Target, carboxymethylenebutenolidase: MSTQEQSSLTPAQQAMVDTWEEHTASEFETKSIEATMKTMTENPYVNHVPVMTGGVGKEGVKNFYSTYFIPAQPKNTEVTLVSRTVGQHQIVDELIHKFTHTIEMPWILPGVPPTGKQVEIPIVVVVQFEAGKIAHEHIYWDQASVLAQVGLIDPSKLPVVGARSAEKVQNPTLPPNELIKRVKGQK

Starting design, a 67-residue minibinder: MRRRFRFNEASLEYLYRRLRRLLRAYRELNDSGDDSPEARKKRQNLLQAAMRVLQRIRRYMQQMRQQ

This is the structural model for those sequences.
Amino acid sequence: MSTQEQSSLTPAQQAMVDTWEEHTASEFETKSIEATMKTMTENPYVNHVPVMTGGVGKEGVKNFYSTYFIPAQPKNTEVTLVSRTVGQHQIVDELIHKFTHTIEMPWILPGVPPTGKQVEIPIVVVVQFEAGKIAHEHIYWDQASVLAQVGLIDPSKLPVVGARSAEKVQNPTLPPNELIKRVKGQK
Amino acid sequence: MRRRFRFNEASLEYLYRRLRRLLRAYRELNDSGDDSPEARKKRQNLLQAAMRVLQRIRRYMQQMRQQ
């Protein structure tokens, strides 16, 4: 994907992109709850789908961000944009999210004490807009991969991939089907 | 068509937009004349974030050169 595709957006689409990038910058960079909420509608909704964390309504979403999300970003958190699709009322971001689990992170690992382990996962975010503001977000990832990377499940005994799933998204030439081949070679 | 290399290019353009946004926020805060403890902390946080993004840009430029 290139800058040319980005620059061909309608003014309304560009405004959506600008609002979404202000929203994420306020969450991860400036860590401002006020700036984050200004980008959202009066009745927003956020759901981290694999663990059902988030908020409903302006106060529920504000409480979620201020208590469980913004302060729960490890210092070495890196978010990489892999691809972006911009529709009339929706943005879909394909991201790589990388961090070391050094603090409690209730939005992704609720109830799990810090493990010190590194996590790298693909994330897809579907962002819906109403009247130029963020109305709702659905955030998707593979929770089994997270659990394997932090050592809570054993990937040698389950059809689960760790950080190589994020590596494969970034390098499509990596060999596919290693879990399928493992069954043949191990048994 | 070299689509795999386009992924790195999109990531680099995204990082440049992040950097520009951070630097603009820094300049606006400086221009405001606000020297409160909160403003000083915000300026420091913005500079640290900008430095992290710049280091990410350098890493991606290294990767693209290897391609």
């Amino acid at each position: 994907m290139s800058t040319q595709e980005q620059s061909s957006l309608t003014p309304a689409q560009q405004a959506m992109v600008d609002t979404w990038e202000e929203h994420t910058a306020s969450e991860f960079e400036t860590k401002s709850i006020e700036a984050t909420m200004k980008t959202m509608t009066e009745n927003p909704y956020v759901n981290h789908v694999p663990v059902m964390t988030g908020g409903v309504g302006k106060e529920g979403v504000k409480n979620f961000y201020s208590t469980y999300f913004i302060p729960a970003q490890p210092k070495n958190t890196e978010v990489t944009l892999v691809s972006r699709t911009v529709g009339q009322h929706q943005i879909v971001d394909e991201l790589i999210h990388k961090f070391t689990h050094t603090i409690e992170m209730p939005w992704i690992l609720p109830g799990v004490p810090p493990t010190g382990k590194q996590v790298e996962i693909p994330i897809v975010v579907v962002v819906q807009f109403e009247a130029g503001k963020i109305a709702h977000e659905h955030i998707y990832w593979d929770q089994a991969s997270v659990l394997a990377q932090v050592g809570l499940i054993d990937p040698s005994k389950l059809p689960v991939v760790g950080a190589r799933s994020a590596e494969k998204v970034q390098n499509p030439t990596l060999p596919p089907n290693e879990l399928i081949k493992r069954v043949k070679g191990q048994k | 068509m070299r689509r795999r290399f386009r992924f790195n290019e999109a990531s680099l353009e995204y990082l440049y937009r992040r950097l520009r946004r951070l630097l603009r926020a820094y300049r606006e805060l400086n221009d405001s004349g606000d020297d409160s403890p909160e403003a000083r902390k915000k300026r420091q946080n913005l500079l640290q974030a900008a430095m992290r993004v710049l280091q990410r840009i350098r890493r991606y430029m290294q990767q693209m050169r290897q391609q």

The site on the target combines a helical stretch bearing Asp18, Glu21, Glu22, Glu29 and Thr30 with a strand running from Glu78 to Arg84. Lys31 and Lys75 lie in nearby loops. Every structure and binding outcome described here is computed, not measured.

Mutations always refer to the binder, and each variant is made from the best design so far, called the reference. The first reference is the starting design, which cannot be placed reliably on the target.

## Variant 1: Arg17Tyr

Arg17, in the binder's first helix, has no assignable contacts. Were the binder to take on Arg17Tyr, the predicted result would be weaker binding. The placement remains uncertain, so no contact explains the decline.

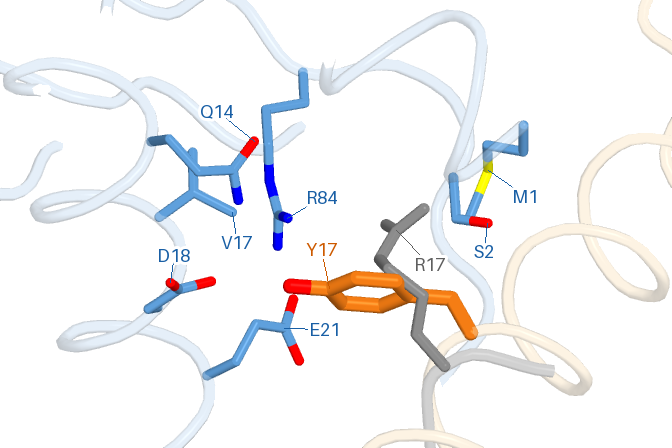
Arg17Tyr, with the old side chain in gray, the new one in orange, and target residues including Asp18, Glu21 and Arg84 in blue. Only one of the repeated predictions is pictured each time, with dashes for its possible hydrogen bonds; the text follows the consensus of the predictions, so the two can differ.

## Variant 2: Positions 6, 13, 21 and 60

Arg6Gln lies in a loop, Glu13Asp and Arg21Glu in the first helix, and Tyr60Gln in the second, all without known partners. Given these mutations, the variant is expected to fall short of the reference. It offers no dependable interface to interpret.

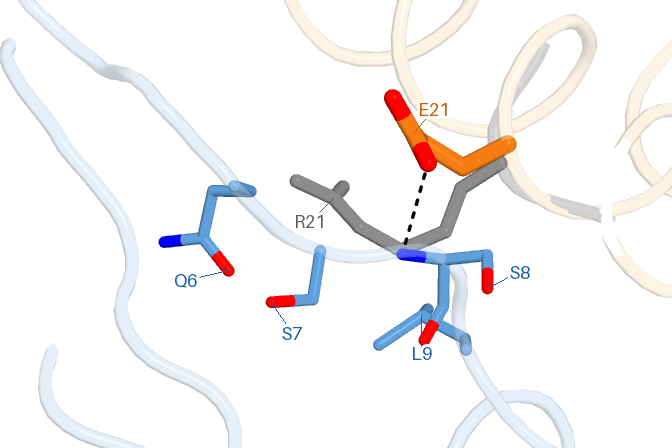
Arg21Glu near target Gln6, Ser7, Ser8 and Leu9, with the old binder laid onto the new pose.

## Variant 3: Arg17Met and Arg56Glu

Each helix gives up an arginine whose contacts are unknown. With Arg17Met and Arg56Glu, the binder is predicted to hold the target less firmly. Its position is again unresolved, leaving the cause open.

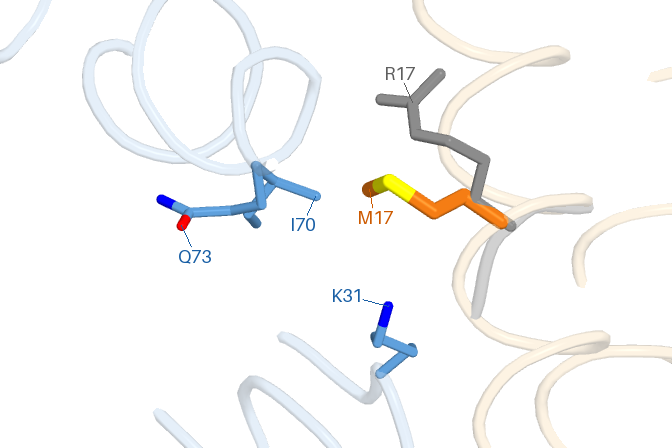
Arg17Met near target Lys31, Ile70 and Gln73, with the old binder superimposed on the new pose.

## Variant 4: Positions 13, 18, 21 and 56

Glu13Ser, Arg18Asn and Arg21Tyr remove charges from the first helix, while Arg56Lys keeps one in the second. None of the old residues has an established partner. The binder ends up binding worse in the prediction, with no reliable pose to show why.

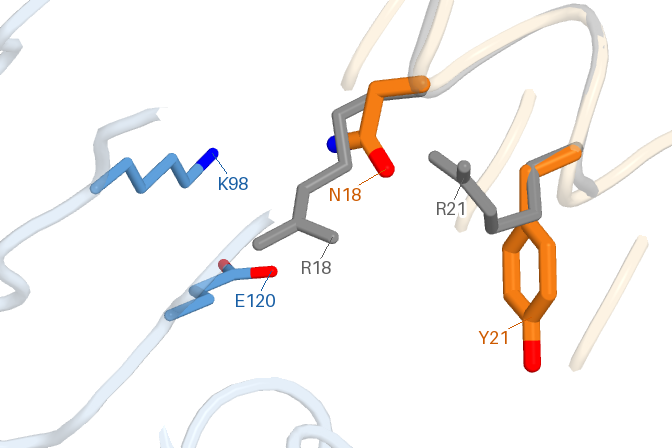
Arg18Asn and Arg21Tyr near target Lys98 and Glu120, with the old binder laid onto the new pose.

## Variant 5: Ser11Asp

Ser11, in the binder's first helix, also lacks defined contacts. For the Ser11Asp variant, predicted affinity improves greatly, and it becomes the reference.

The binder now has a credible pose, with its Asp11 resting against target Thr80 and hydrogen bonding to the backbone of target Leu81. A carboxylate is a good acceptor for a backbone NH, so Asp11 plausibly anchors the helix to the strand.

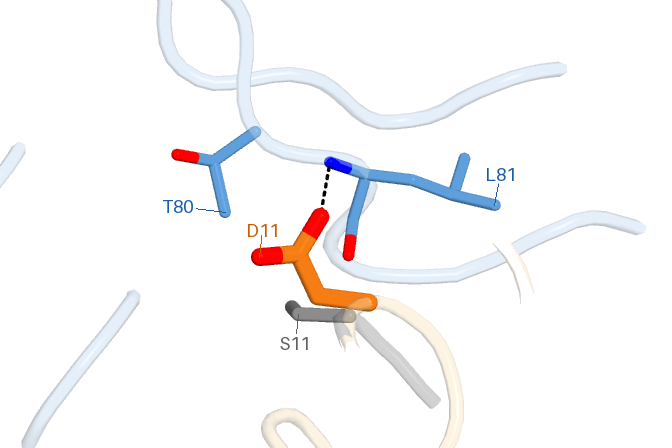
Ser11Asp beside target Thr80 and Leu81.

## Variant 6: Positions 11, 14, 21 and 59

Asp11Glu lengthens the residue at the strand, and Tyr14Phe alters a ring lying against target Glu21 and Leu81. Arg21Lys and Arg59Gln replace the salt-bridge partners of target Glu22 and Glu78, respectively. Were the binder to adopt all four, the result would be a large loss of predicted binding.

The pose becomes uncertain. Three of the mutations are conservative, which suggests that exact geometry matters, though none can be blamed individually.

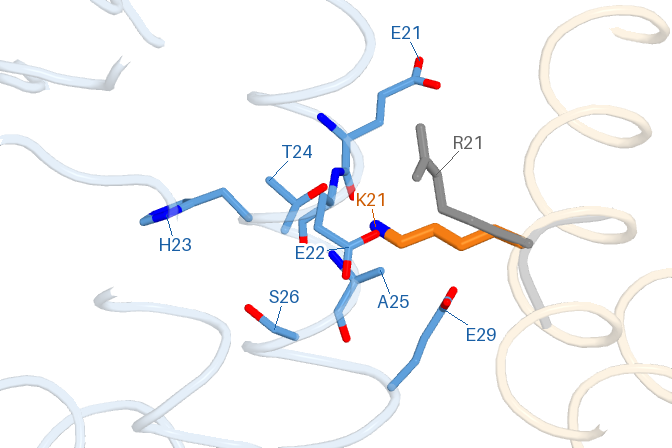
Arg21Lys near target Glu21, Glu22 and Ala25, with the variant laid onto the earlier pose.

## Variant 7: Positions 4, 7, 17 and 60

Arg4Gly and Phe7Ser change loop residues with no lasting target contact, and Tyr60Ile changes one that grazes target Thr80. Arg17Phe replaces an arginine that pairs with target Glu21 but sits near the like charge of target Arg84. Given these mutations, the variant is expected to fall far short of the reference.

No trustworthy pose remains. Losing the salt bridge may outweigh any relief from repulsion, but the other mutations could also be responsible.

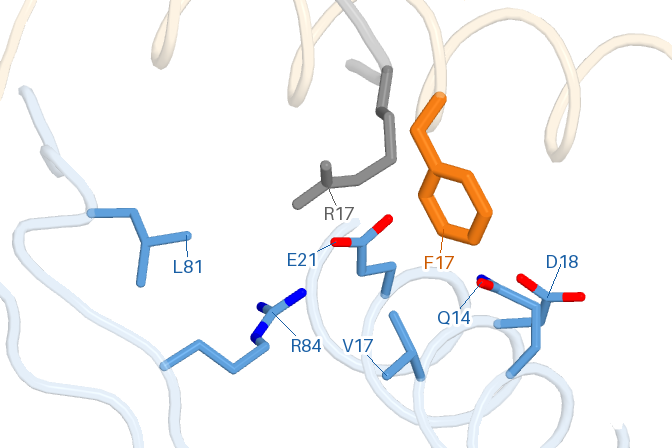
Arg17Phe among target Asp18, Glu21, Leu81 and Arg84.

## Variant 8: Positions 7, 17, 21 and 22

Phe7Leu in the loop accompanies Arg17Glu, Arg21Leu and Leu22Phe, whose original side chains meet target Glu21, Glu22 and Glu29, respectively. With these mutations, the modelled binder holds the target far less firmly.

Its placement is no longer clear. Removing two positive charges and adding a negative one probably suits the acidic target helix poorly.

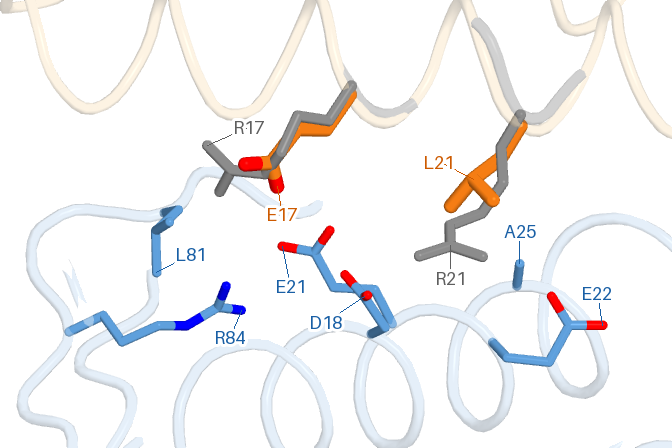
Arg21Leu and Arg17Glu near target Glu21, Glu22 and Arg84, with the variant superimposed on the earlier pose.

## Variant 9: Arg21His

Binder Arg21 lies against target Glu21 and Glu22, forms a salt bridge with the latter, and hydrogen bonds to the backbone of target Asp18. With Arg21His, the binder ends up binding far worse in the prediction.

This mutation alone unsettles the pose. Histidine is shorter and mostly neutral, so it likely cannot supply arginine's combination of reach, charge and hydrogen bonding.

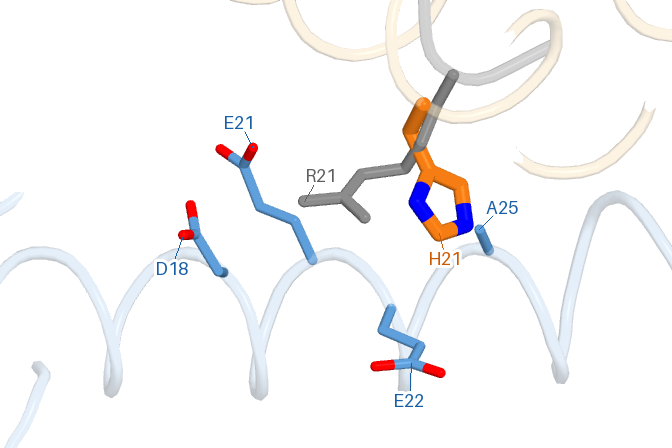
Arg21His with target Asp18, Glu21, Glu22 and Ala25.

## Variant 10: Positions 7, 17, 21 and 56

Phe7Ile changes the loop, while Arg17Pro and Arg21Asn replace the partners of target Glu21 and Glu22. Arg56Glu replaces a residue that leans on target Glu78 and hydrogen bonds to target Thr80 and the Val79 backbone. For this variant, predicted affinity declines steeply.

New contacts cannot be assigned. Proline may distort the first helix, and the shift toward negative charge may disfavor an acidic site.

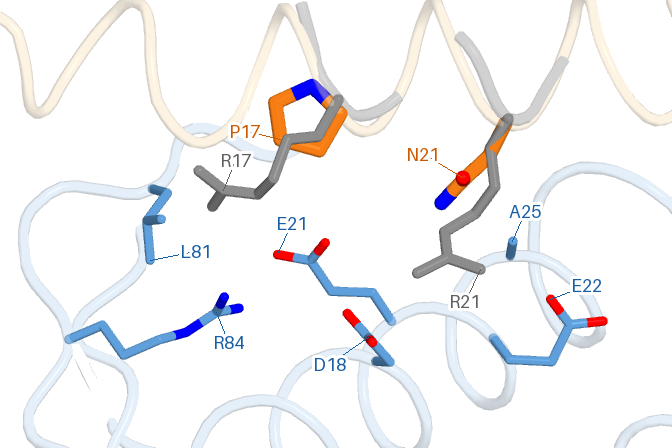
Arg21Asn and Arg17Pro near target Asp18, Glu21 and Glu22, with the variant laid onto the earlier pose.

## Variant 11: Arg18His

Arg18, in the binder's first helix, forms a salt bridge with target Glu29. Were the binder to take on Arg18His, the computed result would be a severe loss of binding.

The binder has no settled position, probably because histidine lacks the length and charge to maintain that bridge.

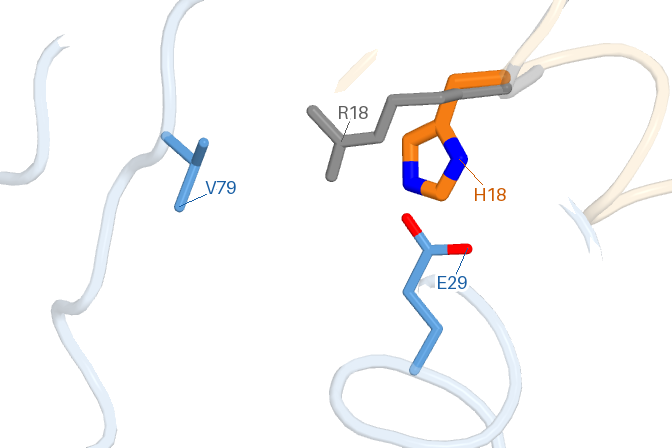
Arg18His beside target Glu29 and Val79, with the variant superimposed on the earlier pose.

## Variant 12: Arg6Val and Ala10Leu

Binder Arg6 has no stable target contact, and Ala10, in the first helix, only brushes target Leu81 and Val82. Given Arg6Val and Ala10Leu, the variant is expected to surpass the reference, and both mutations carry forward.

Leu10 fits against target Leu81 and Ser83, while Val6 remains unengaged. Added packing on the strand is the likelier explanation, although the mutations are not tested separately.

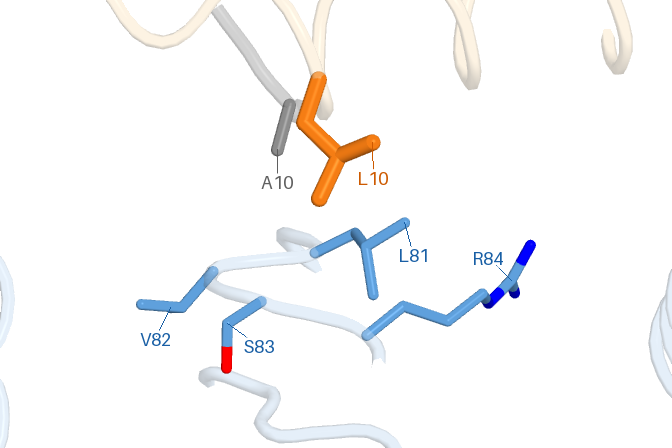
Ala10Leu with target Leu81, Val82, Ser83 and Arg84.

## Variant 13: Positions 46, 47, 52 and 56

Leu46Ile, Leu47Ala, Arg52Asn and Arg56Gln all fall in the second helix. Leu46 skims target Thr30, Leu47 has no steady partner, Arg52 skims target Lys75, and Arg56 engages target Glu78 through Thr80. With these mutations, the binder is predicted to hold the target more firmly and becomes the reference.

Ile46 now nestles against target Thr30, and Asn52 hydrogen bonds to the backbone of target Lys75. Gln56 stays against target Glu78 but loses the arginine's hydrogen bonds. Binder Asn45 and Ala49 gain contact with target Lys31 and Glu29, respectively, suggesting that the mutations together seat the helix more closely.

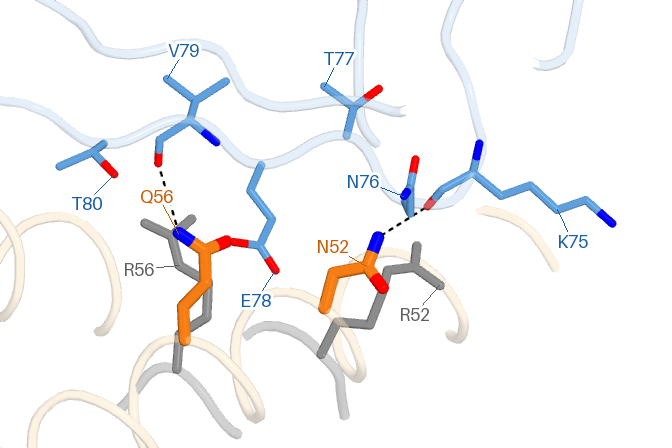
Arg56Gln and Arg52Asn along target Lys75 through Thr80.

## Variant 14: Positions 13, 23, 25 and 53

Glu13Gln, Leu23Ile and Ala25Lys alter first-helix residues without persistent target contacts, while Val53Leu alters one that lightly touches target Glu29. The binder ends up binding better in the prediction, and all four are kept.

Lys25 forms a salt bridge with target Glu22, and binder Asn45 gains a hydrogen bond to the backbone of target Thr30. Contacts at the other mutated positions are unchanged. Better charge complementarity plausibly contributes, though the lysine's effect is not isolated.

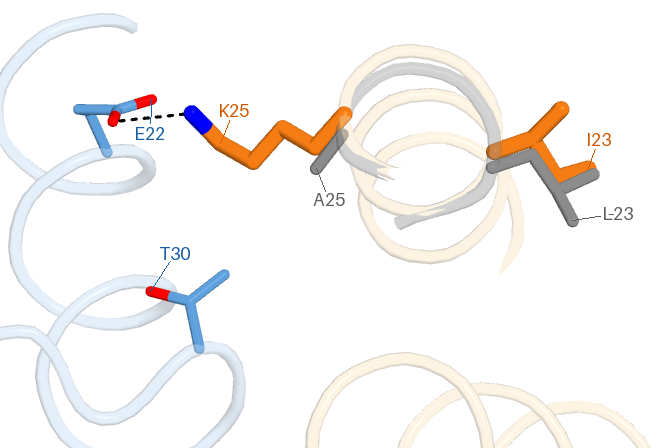
Ala25Lys and Leu23Ile with target Glu22 and Thr30.

## Variant 15: Positions 4, 5, 11 and 21

Arg4Ile and Phe5Arg change the loop, where Arg4 grazes target Asn171 and Phe5 has no regular partner. Asp11Tyr replaces the residue bonded to the target Leu81 backbone, and Arg21Thr replaces a partner of target Glu22. For this variant, predicted affinity declines sharply, so the reference stands.

The pose is unresolved. Tyrosine may be too bulky beside the strand, and threonine cannot form a salt bridge.

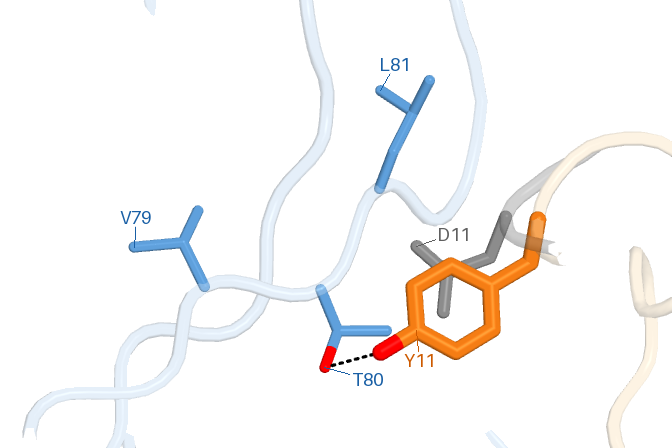
Asp11Tyr beside target Val79, Thr80 and Leu81.

## The final design and its interface

The best design is variant 14, predicted to bind far better than the start: MRRRFVFNELDLQYLYRRLRRLIRKYRELNDSGDDSPEARKKRQNIAQAAMNLLQQIRRYMQQMRQQ

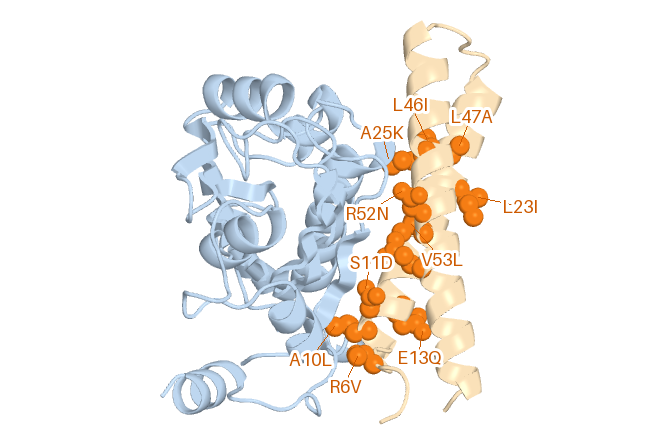
The final complex, with the target in pale blue, the binder in pale orange, and side chains that differ from the start as orange spheres.

Along the target strand, the predictions favor aspartate at binder position 11, a short acceptor for the Leu81 backbone and the only gain traced to a single mutation. Around it, binder Asn8 also bonds to that backbone, while Leu10 and Tyr14 supply hydrophobic and aromatic packing.

Facing the acidic helix, they favor long, positive side chains. Binder Arg17 pairs with target Glu21, Arg18 with target Glu29, and both Arg21 and Lys25 with target Glu22. The evidence is strongest for Arg18 and Arg21.

In the second helix, they favor Ile46 against target Thr30, neutral polar residues at 45, 52 and 56, and Arg59 opposite target Glu78, though none is tested alone. They argue against histidine at 18 or 21 and, less directly, against larger residues at 11 or against acidic residues or proline in place of the first helix's interface arginines.